Scientist: The target is a DUF465 domain-containing protein from Alphaproteobacteria, and the site is a mostly helical surface. The binder is a nanobody, numbered sequentially rather than by an antibody scheme.

Target sequence: MNEIEKNHLVKIISRLCHEHRDLKMTIKSMRQTDQHQDIQMQKLINRRDQIKAVIKTLNEKLIPDIIA

Starting nanobody: QVQLQESGGGLVQAGGSLRLSCTTSGFSISLYIMSWFRQAPGEEREFVGEIDGSDGSTRYADSVKGRFTISRDNAKNTFYLQMNSLKTEDTAVYYCARGLRALDPDELDLYRPWGQGTQVTVSS

Modelled complex:
């Protein structure tokens, strides 16, 4: 992976980390204010978990695989 | 090979100071957020602070603000934790880890790689 591709990947992952953190805060806020809409909250939880899975996958590209 | 190695741990009296180093290889710290964590026996790893490798900006846990300072030397691929006014509660194994901008410190499994840790013991 060249330097330009690496820089791009780091920026993409950082944007995903920001979105993941924002979703965590939104879900926490909905629970604390008793604004429970079970379907809407579940959609946000699913989105949060999906984003973390993508972050994990992309983050592997920044670390050499020790099992070649 | 991407690696982190801590050094500088030891025994120090309360009120004393200690400086830890984290030497990195296999990547440029300028692209990442570099973080310090600590773990006391029987506890989970706790965020201590971080430095943005690109602009040098720092952020600290409330428990260490004003006492700890993180700095970097990008030419040496090294970052540091200066610990002042140490308390017995600071006793822990200290780890350095590579993170990313906006990464939540509660998501420990998203920090990679980690160092092996260095013991800091603060005696009364």
């Amino acid at each position: 992976m060249n330097e330009i591709e690496k820089n791009h990947l780091v920026k993409i992952i950082s944007r995903l980390c920001h979105e993941h953190r924002d979703l965590k805060m939104t879900i926490k806020s909905m629970r604390q204010t008793d604004q429970h809409q079970d379907i809407q909250m579940q959609k946000l939880i699913n989105r949060r978990d999906q984003i973390k899975a993508v972050i994990k996958t992309l983050n592997e590209k920044l670390i050499p695989d020790i099992i070649a | 090979q991407v690696q982190l190695q801590e050094s500088g741990g030891g025994l120090v009296q309360a009120g004393g100071s200690l400086r830890l180093s984290c030497t990195t290889s296999g990547f440029s710290i300028s692209l990442y957020i570099m973080s310090w964590f600590r773990q006391a026996p029987g506890e989970e790893r706790e965020f201590v602070g971080e430095i943005d490798g690109s602009d040098g900006s720092t952020r600290y846990a409330d428990s260490v603000k004003g006492r700890f300072t993180i700095s970097r030397d990008n030419a040496k691929n090294t970052f540091y934790l200066q610990m002042n006014s140490l308390k017995t509660e600071d006793t822990a194994v200290y780890y350095c880890a590579r993170g990313l901008r906006a990464l939540d410190p509660d998501e420990l499994d998203l920090y990679r790689p980690w160092g092996q840790g260095t013991q800091v013991t603060v005696s009364s």

Colleague: Every structure and binding outcome here is computed, coming from a prediction model's assessment of the interface rather than from measurement. Each step is compared with the parent sequence, meaning the best design so far.

Scientist: Take glutamine in place of Glu107 in CDR3. The glutamate rests against the target's His20 and forms salt bridges with its Lys24 and Lys52.

Colleague: That is far inferior by the score, with no reliable pose. Glutamine is similar in size but neutral, so the negative charge probably matters.

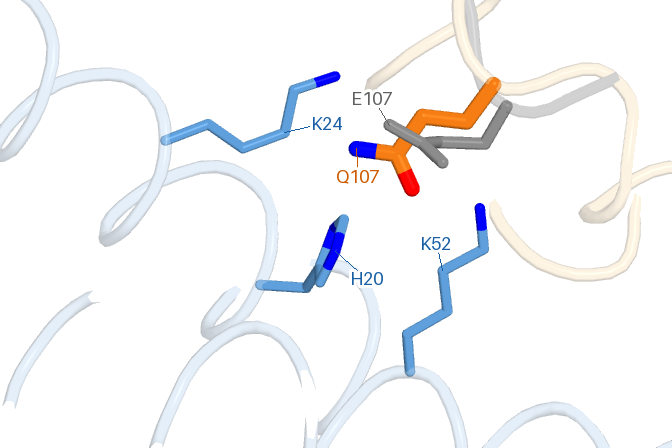
Glutamine (orange) in place of Glu107 (gray), overlaid on the parent pose, with target His20, Lys24 and Lys52 (blue). Each close-up shows one of several predicted models, with close polar atoms joined by dashes; the text follows the consensus of the predictions, so the two can differ.

Scientist: What about lysine in place of Tyr32 in CDR1, plus serine in place of Pro113 in CDR3? The tyrosine contacts target Val10, and the proline grazes target Ile63.

Colleague: The pair is far inferior, and its placement is uncertain. Lysine may suit the nonpolar valine poorly, but either substitution could be responsible.

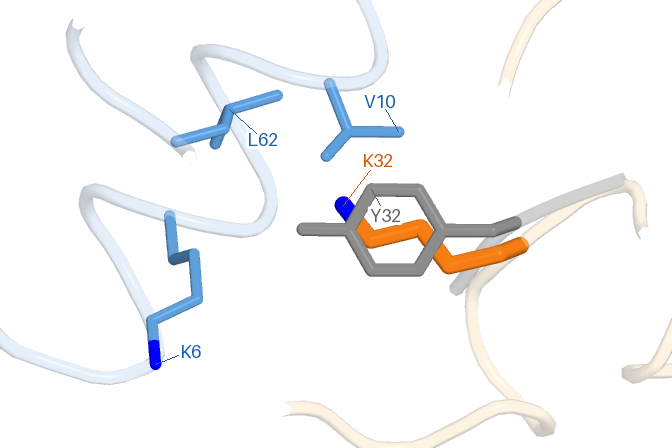
Lysine in place of Tyr32, overlaid on the parent pose, with target Lys6, Val10 and Leu62.

Scientist: And threonine in place of Leu103, the CDR3 residue lying against target Cys17?

Colleague: By the score it is far inferior, and no dependable complex emerges. The shorter, more polar threonine probably covers the cysteine less well.

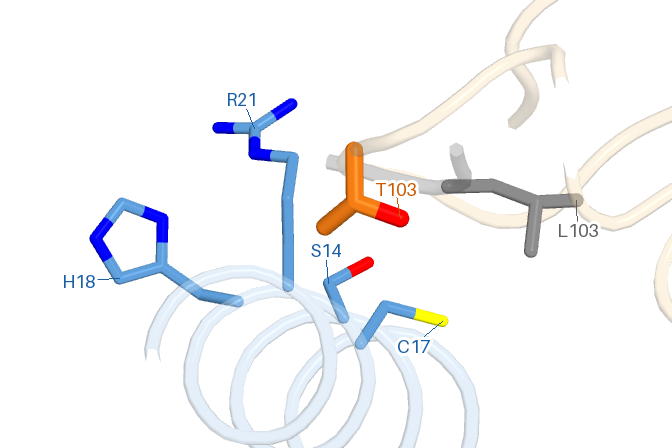
Threonine in place of Leu103, overlaid on the parent pose, with target Ser14, Cys17, His18 and Arg21.

Scientist: Suppose tyrosine goes in place of both Glu107, which pairs with two target lysines, and Pro113, which brushes target Ile63.

Colleague: This step is far inferior, without a trustworthy pose. Losing the salt bridges is a plausible cause, though the two substitutions aren't separated.

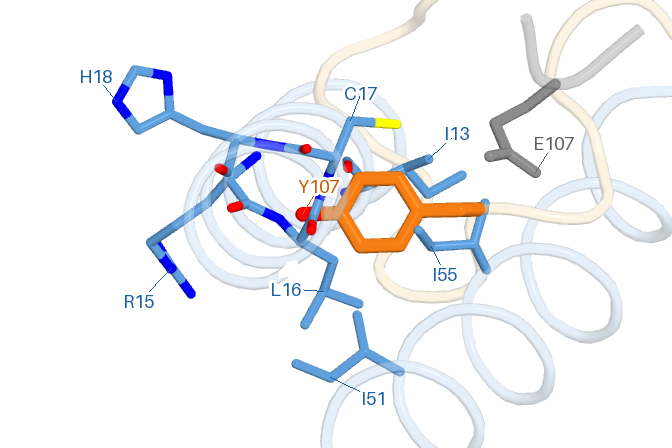
Tyrosine in place of Glu107, overlaid on the parent pose, with target residues including Leu16, Cys17, Ile51 and Ile55.

Scientist: Asp109 in CDR3 forms salt bridges with target Lys52 and Lys56. How does alanine fare in its place?

Colleague: It is far inferior by the score, leaving the binder's position unresolved. A methyl group cannot pair with lysine, which suggests this acid is needed too.

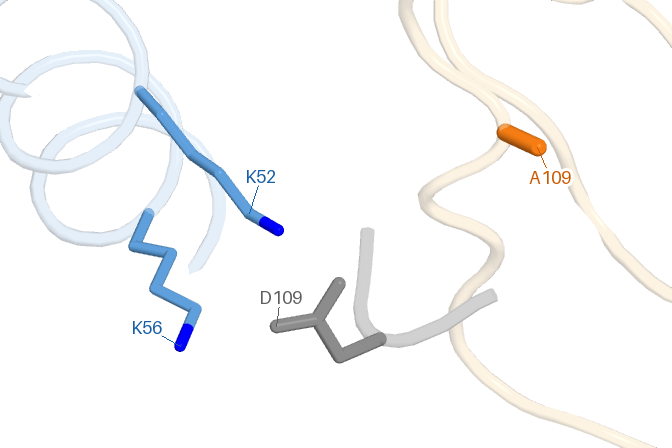
Alanine in place of Asp109, overlaid on the parent pose, with target Lys52 and Lys56.

Scientist: What of aspartate in place of Arg101? That CDR3 arginine only skims target Ser14 and Cys17.

Colleague: The variant is far inferior and has no convincing pose. Reversing the charge may be the trouble, but such light contacts don't explain it.

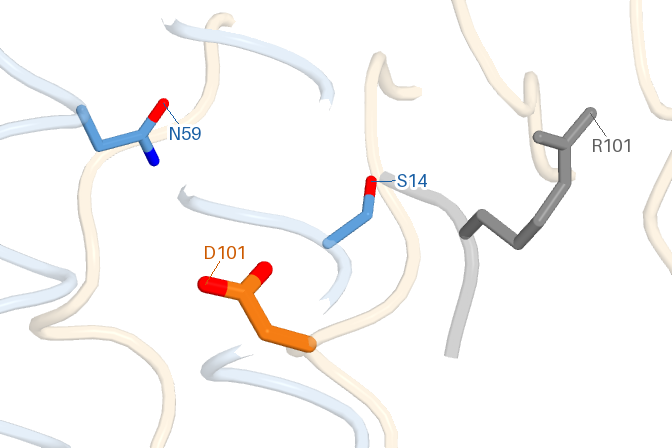
Aspartate in place of Arg101, overlaid on the parent pose, with target Ser14 and Asn59.

Scientist: And neutral asparagine in place of that same lightly engaged Arg101?

Colleague: Also far inferior by the score, again with uncertain placement. So an added negative charge can't be the whole explanation. Perhaps the loop benefits from a long or positive side chain here.

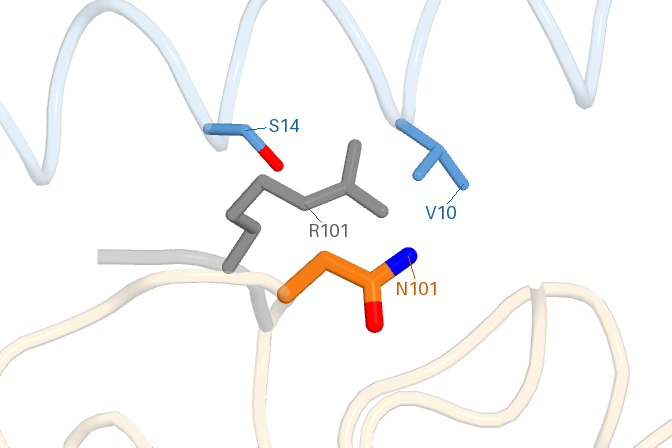
Asparagine in place of Arg101, overlaid on the parent pose, with target Val10 and Ser14.

Scientist: Consider threonine in place of Asp104, which makes a salt bridge from CDR3 to target Lys24.

Colleague: It proves far inferior, and the model settles on no reliable arrangement. Threonine can form hydrogen bonds, but these probably cannot replace the charge pairing.

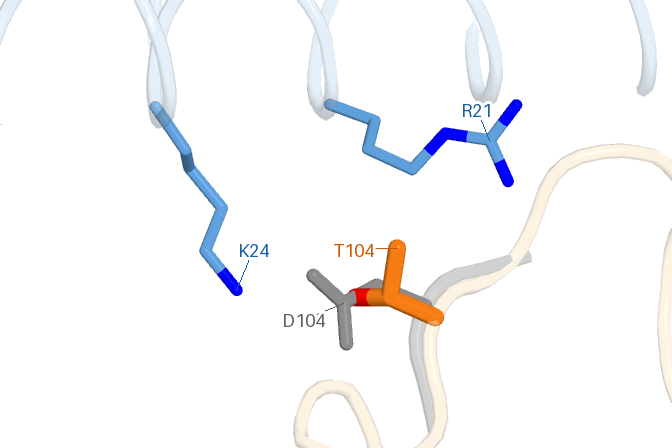
Threonine in place of Asp104, overlaid on the parent pose, with target Arg21 and Lys24.

Scientist: How about tyrosine in place of Leu110? This CDR3 leucine nestles among target Lys52, Ile55 and Lys56, and its backbone hydrogen-bonds to target Asn59.

Colleague: Far inferior by the score, with no credible pose. The space between the isoleucine and the lysines' hydrocarbon stems may be too tight for tyrosine.

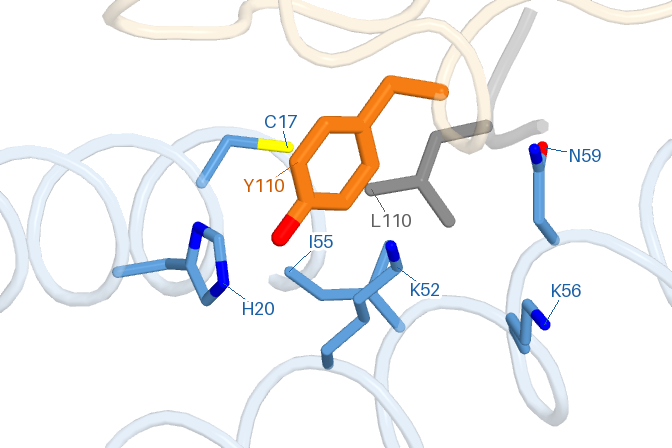
Tyrosine in place of Leu110, overlaid on the parent pose, with target residues including Lys52, Ile55, Lys56 and Asn59.

Scientist: What happens with valine in place of Leu100, the CDR3 residue against target Ile13?

Colleague: That is superior by the score and becomes the parent sequence. Valine touches target Ile13 and Ser14, and the binder's Arg101 gains a backbone hydrogen bond to that serine. Its shape may let the loop sit more snugly.

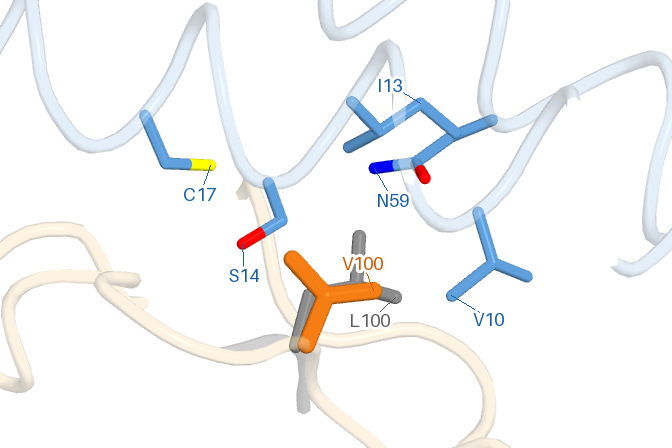
Valine in place of Leu100, with target residues including Val10, Ile13 and Ser14.

Scientist: Now take glutamine in place of Arg98 and tyrosine in place of Arg101, both in CDR3. The first grazes target Leu62 and Ile63, and the second has that backbone bond to Ser14.

Colleague: Together they are far inferior, and the complex is poorly defined. This fits a preference for a positive residue at 101, although losing Arg98 could also contribute.

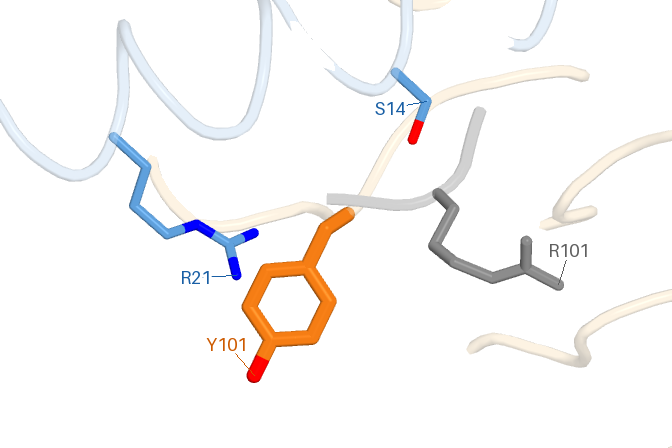
Tyrosine in place of Arg101, overlaid on the parent pose, with target Ser14 and Arg21.

Scientist: And lysine in place of Arg101, with glycine in place of Ala102? The arginine's backbone bonds to target Ser14. The alanine contacts target Cys17 and His18, and its backbone bonds to target Arg21.

Colleague: By the score this pair is superior, so both join Val100 in the parent sequence. Lysine keeps the bond to Ser14, while glycine only brushes target Ser14, Cys17, His18 and Arg21. The contacts don't explain the gain. Glycine might relax the loop while lysine preserves the charge, but neither can be credited alone.

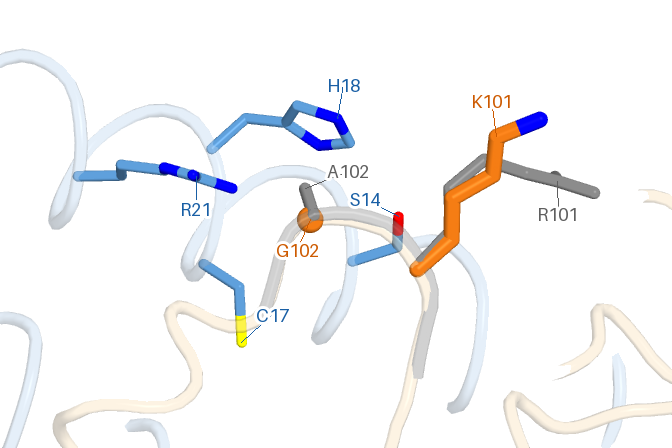
Lysine in place of Arg101 and glycine in place of Ala102, with target Ser14, Cys17, His18 and Arg21.

Scientist: What does tyrosine in place of Glu107 do by itself? Here the glutamate lies against target His20 and Lys24, and pairs with Lys24 and Lys52.

Colleague: It is far inferior. Tyrosine touches His20 and Lys52, but both salt bridges go, and the binder's Asp109 loses its packing against target Lys56. The binder's Asp106 picks up target Lys24, and its Val100 regains contact with Ser14. Apparently these cannot make up for the missing acid.

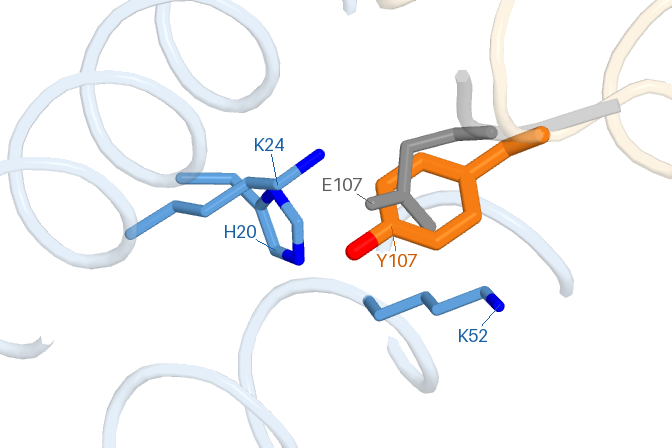
Tyrosine in place of Glu107, with target His20, Lys24 and Lys52.

Scientist: How about phenylalanine in place of Val100, which in this parent rests only on target Ile13?

Colleague: The substitution is superior by the score and is carried forward. The ring reaches target Val10, Ile13, Asn59 and Leu62, and the binder's Lys101 now meets target His18. It probably fills a largely nonpolar hollow. Since the smaller valine also beats leucine, fit seems to matter more than size alone.

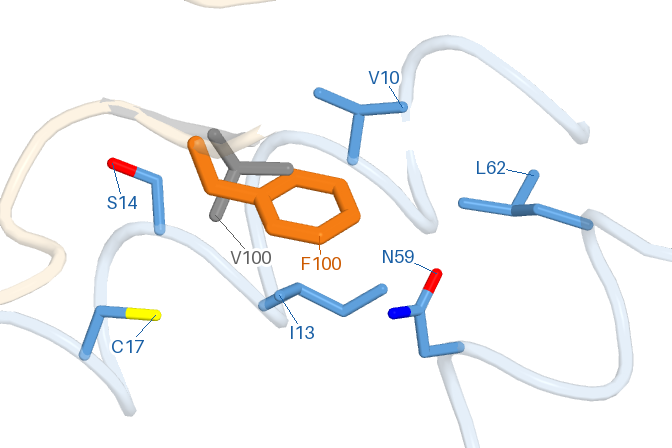
Phenylalanine in place of Val100, with target residues including Val10, Ile13, Asn59 and Leu62.

Scientist: Consider leucine in place of Arg98 and asparagine in place of Leu103. The arginine skims target Asn59, Leu62 and Ile63, while Leu103 covers target Cys17.

Colleague: That step is inferior by the score. The binder's Leu98 and Tyr32 settle against Ile63, but Asn103 hardly reaches target Cys17 and Arg21. The binder's Arg112 shifts from Ile63 to hydrogen-bond with Asn59, and its Leu110 loses the backbone bond there. Uncovering the cysteine may be the cost, though this rearrangement could matter too.

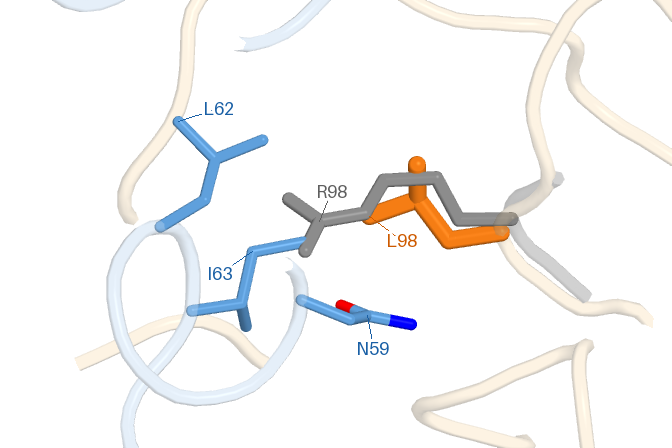
Leucine in place of Arg98, with target Asn59, Leu62 and Ile63.

Scientist: In CDR1, Leu31 contacts target Asn7. What if isoleucine takes its place?

Colleague: The two are about level by the score, so the parent sequence keeps leucine. Isoleucine contacts target Val10 instead, seemingly an even trade.

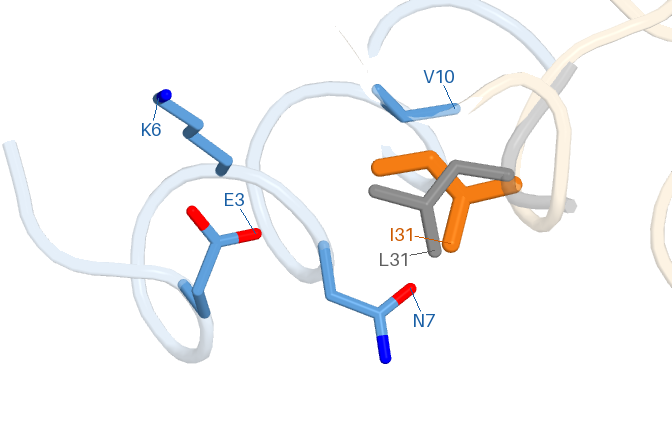
Isoleucine in place of Leu31, with target Glu3, Lys6, Asn7 and Val10.

Scientist: And arginine in place of Tyr32, with proline in place of Gly102? The tyrosine leans on target Val10, and the glycine lightly touches target Ser14, Cys17, His18 and Arg21.

Colleague: The combination is far inferior and yields no dependable pose. Arginine may put charge beside a nonpolar patch, or proline may constrain the loop badly. Their effects can't be separated.

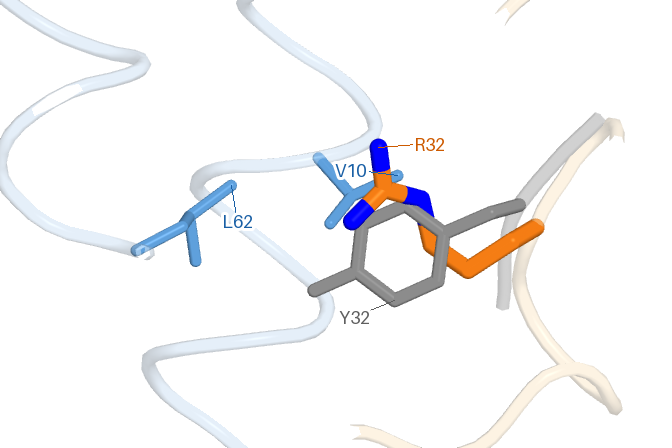
Arginine in place of Tyr32, overlaid on the parent pose, with target Val10 and Leu62.

Scientist: What about leucine in place of Phe100 and phenylalanine in place of Asp104? Phe100 spans target Val10, Ile13, Asn59 and Leu62. The aspartate lies against target Arg21 and pairs with Lys24.

Colleague: By the score, that is far inferior. Leucine reaches just target Ile13 and Cys17, while the new ring meets target Arg21 and Met25, and the binder's Asp106 takes over Lys24. Both the emptier hollow and the loss of the original salt bridge may contribute.

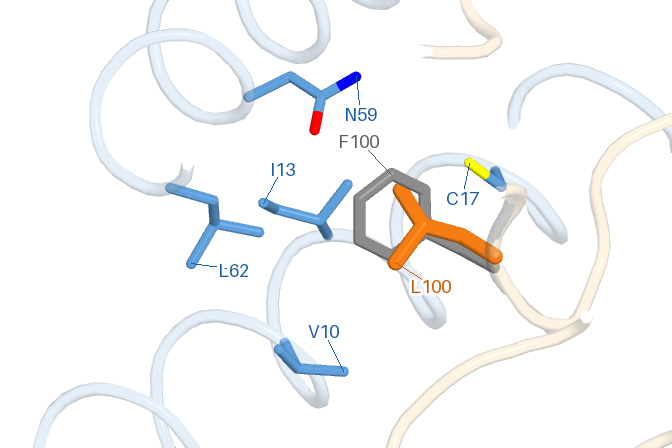
Leucine in place of Phe100, with target Val10, Ile13, Cys17, Asn59 and Leu62.

Scientist: Which design ranks highest overall?

Colleague: The one with phenylalanine in place of Leu100, lysine in place of Arg101 and glycine in place of Ala102. It is far superior to the start by the score, and its interface is confidently predicted.

Its sequence is: QVQLQESGGGLVQAGGSLRLSCTTSGFSISLYIMSWFRQAPGEEREFVGEIDGSDGSTRYADSVKGRFTISRDNAKNTFYLQMNSLKTEDTAVYYCARGFKGLDPDELDLYRPWGQGTQVTVSS

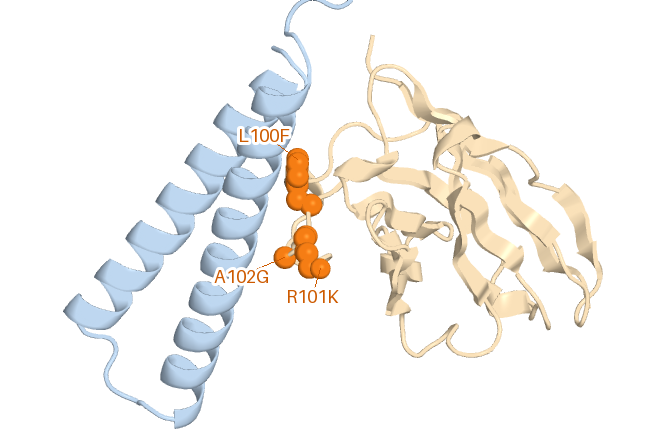
The whole final complex, with the target pale blue, the binder pale orange and the side chains that differ from the start as orange spheres.

Scientist: So what does this target want from a binder?

Colleague: The predictions favor a CDR3 that combines acids with well-fitted nonpolar side chains. The binder's Asp104, Glu107 and Asp109 engage the target's Lys24, Lys52 and Lys56. Phe100 fits the patch around target Ile13 and Leu62, Leu103 covers target Cys17, and Leu110 sits against target Ile55. A long, positive residue appears preferred at 101, with lysine there and glycine at 102 favored as a pair. The binder's Arg112 also pairs with target Glu60, though no substitution tests it. In CDR1, Tyr32 covers target Val10, and position 31 accepts leucine or isoleucine.

Predicted binding suffers when any of those three acids is neutralized, when 103 becomes polar, when 110 becomes tyrosine, or when 101 loses its positive charge. A positive residue at 32 and proline at 102 also look worth avoiding, although that evidence comes only from paired substitutions.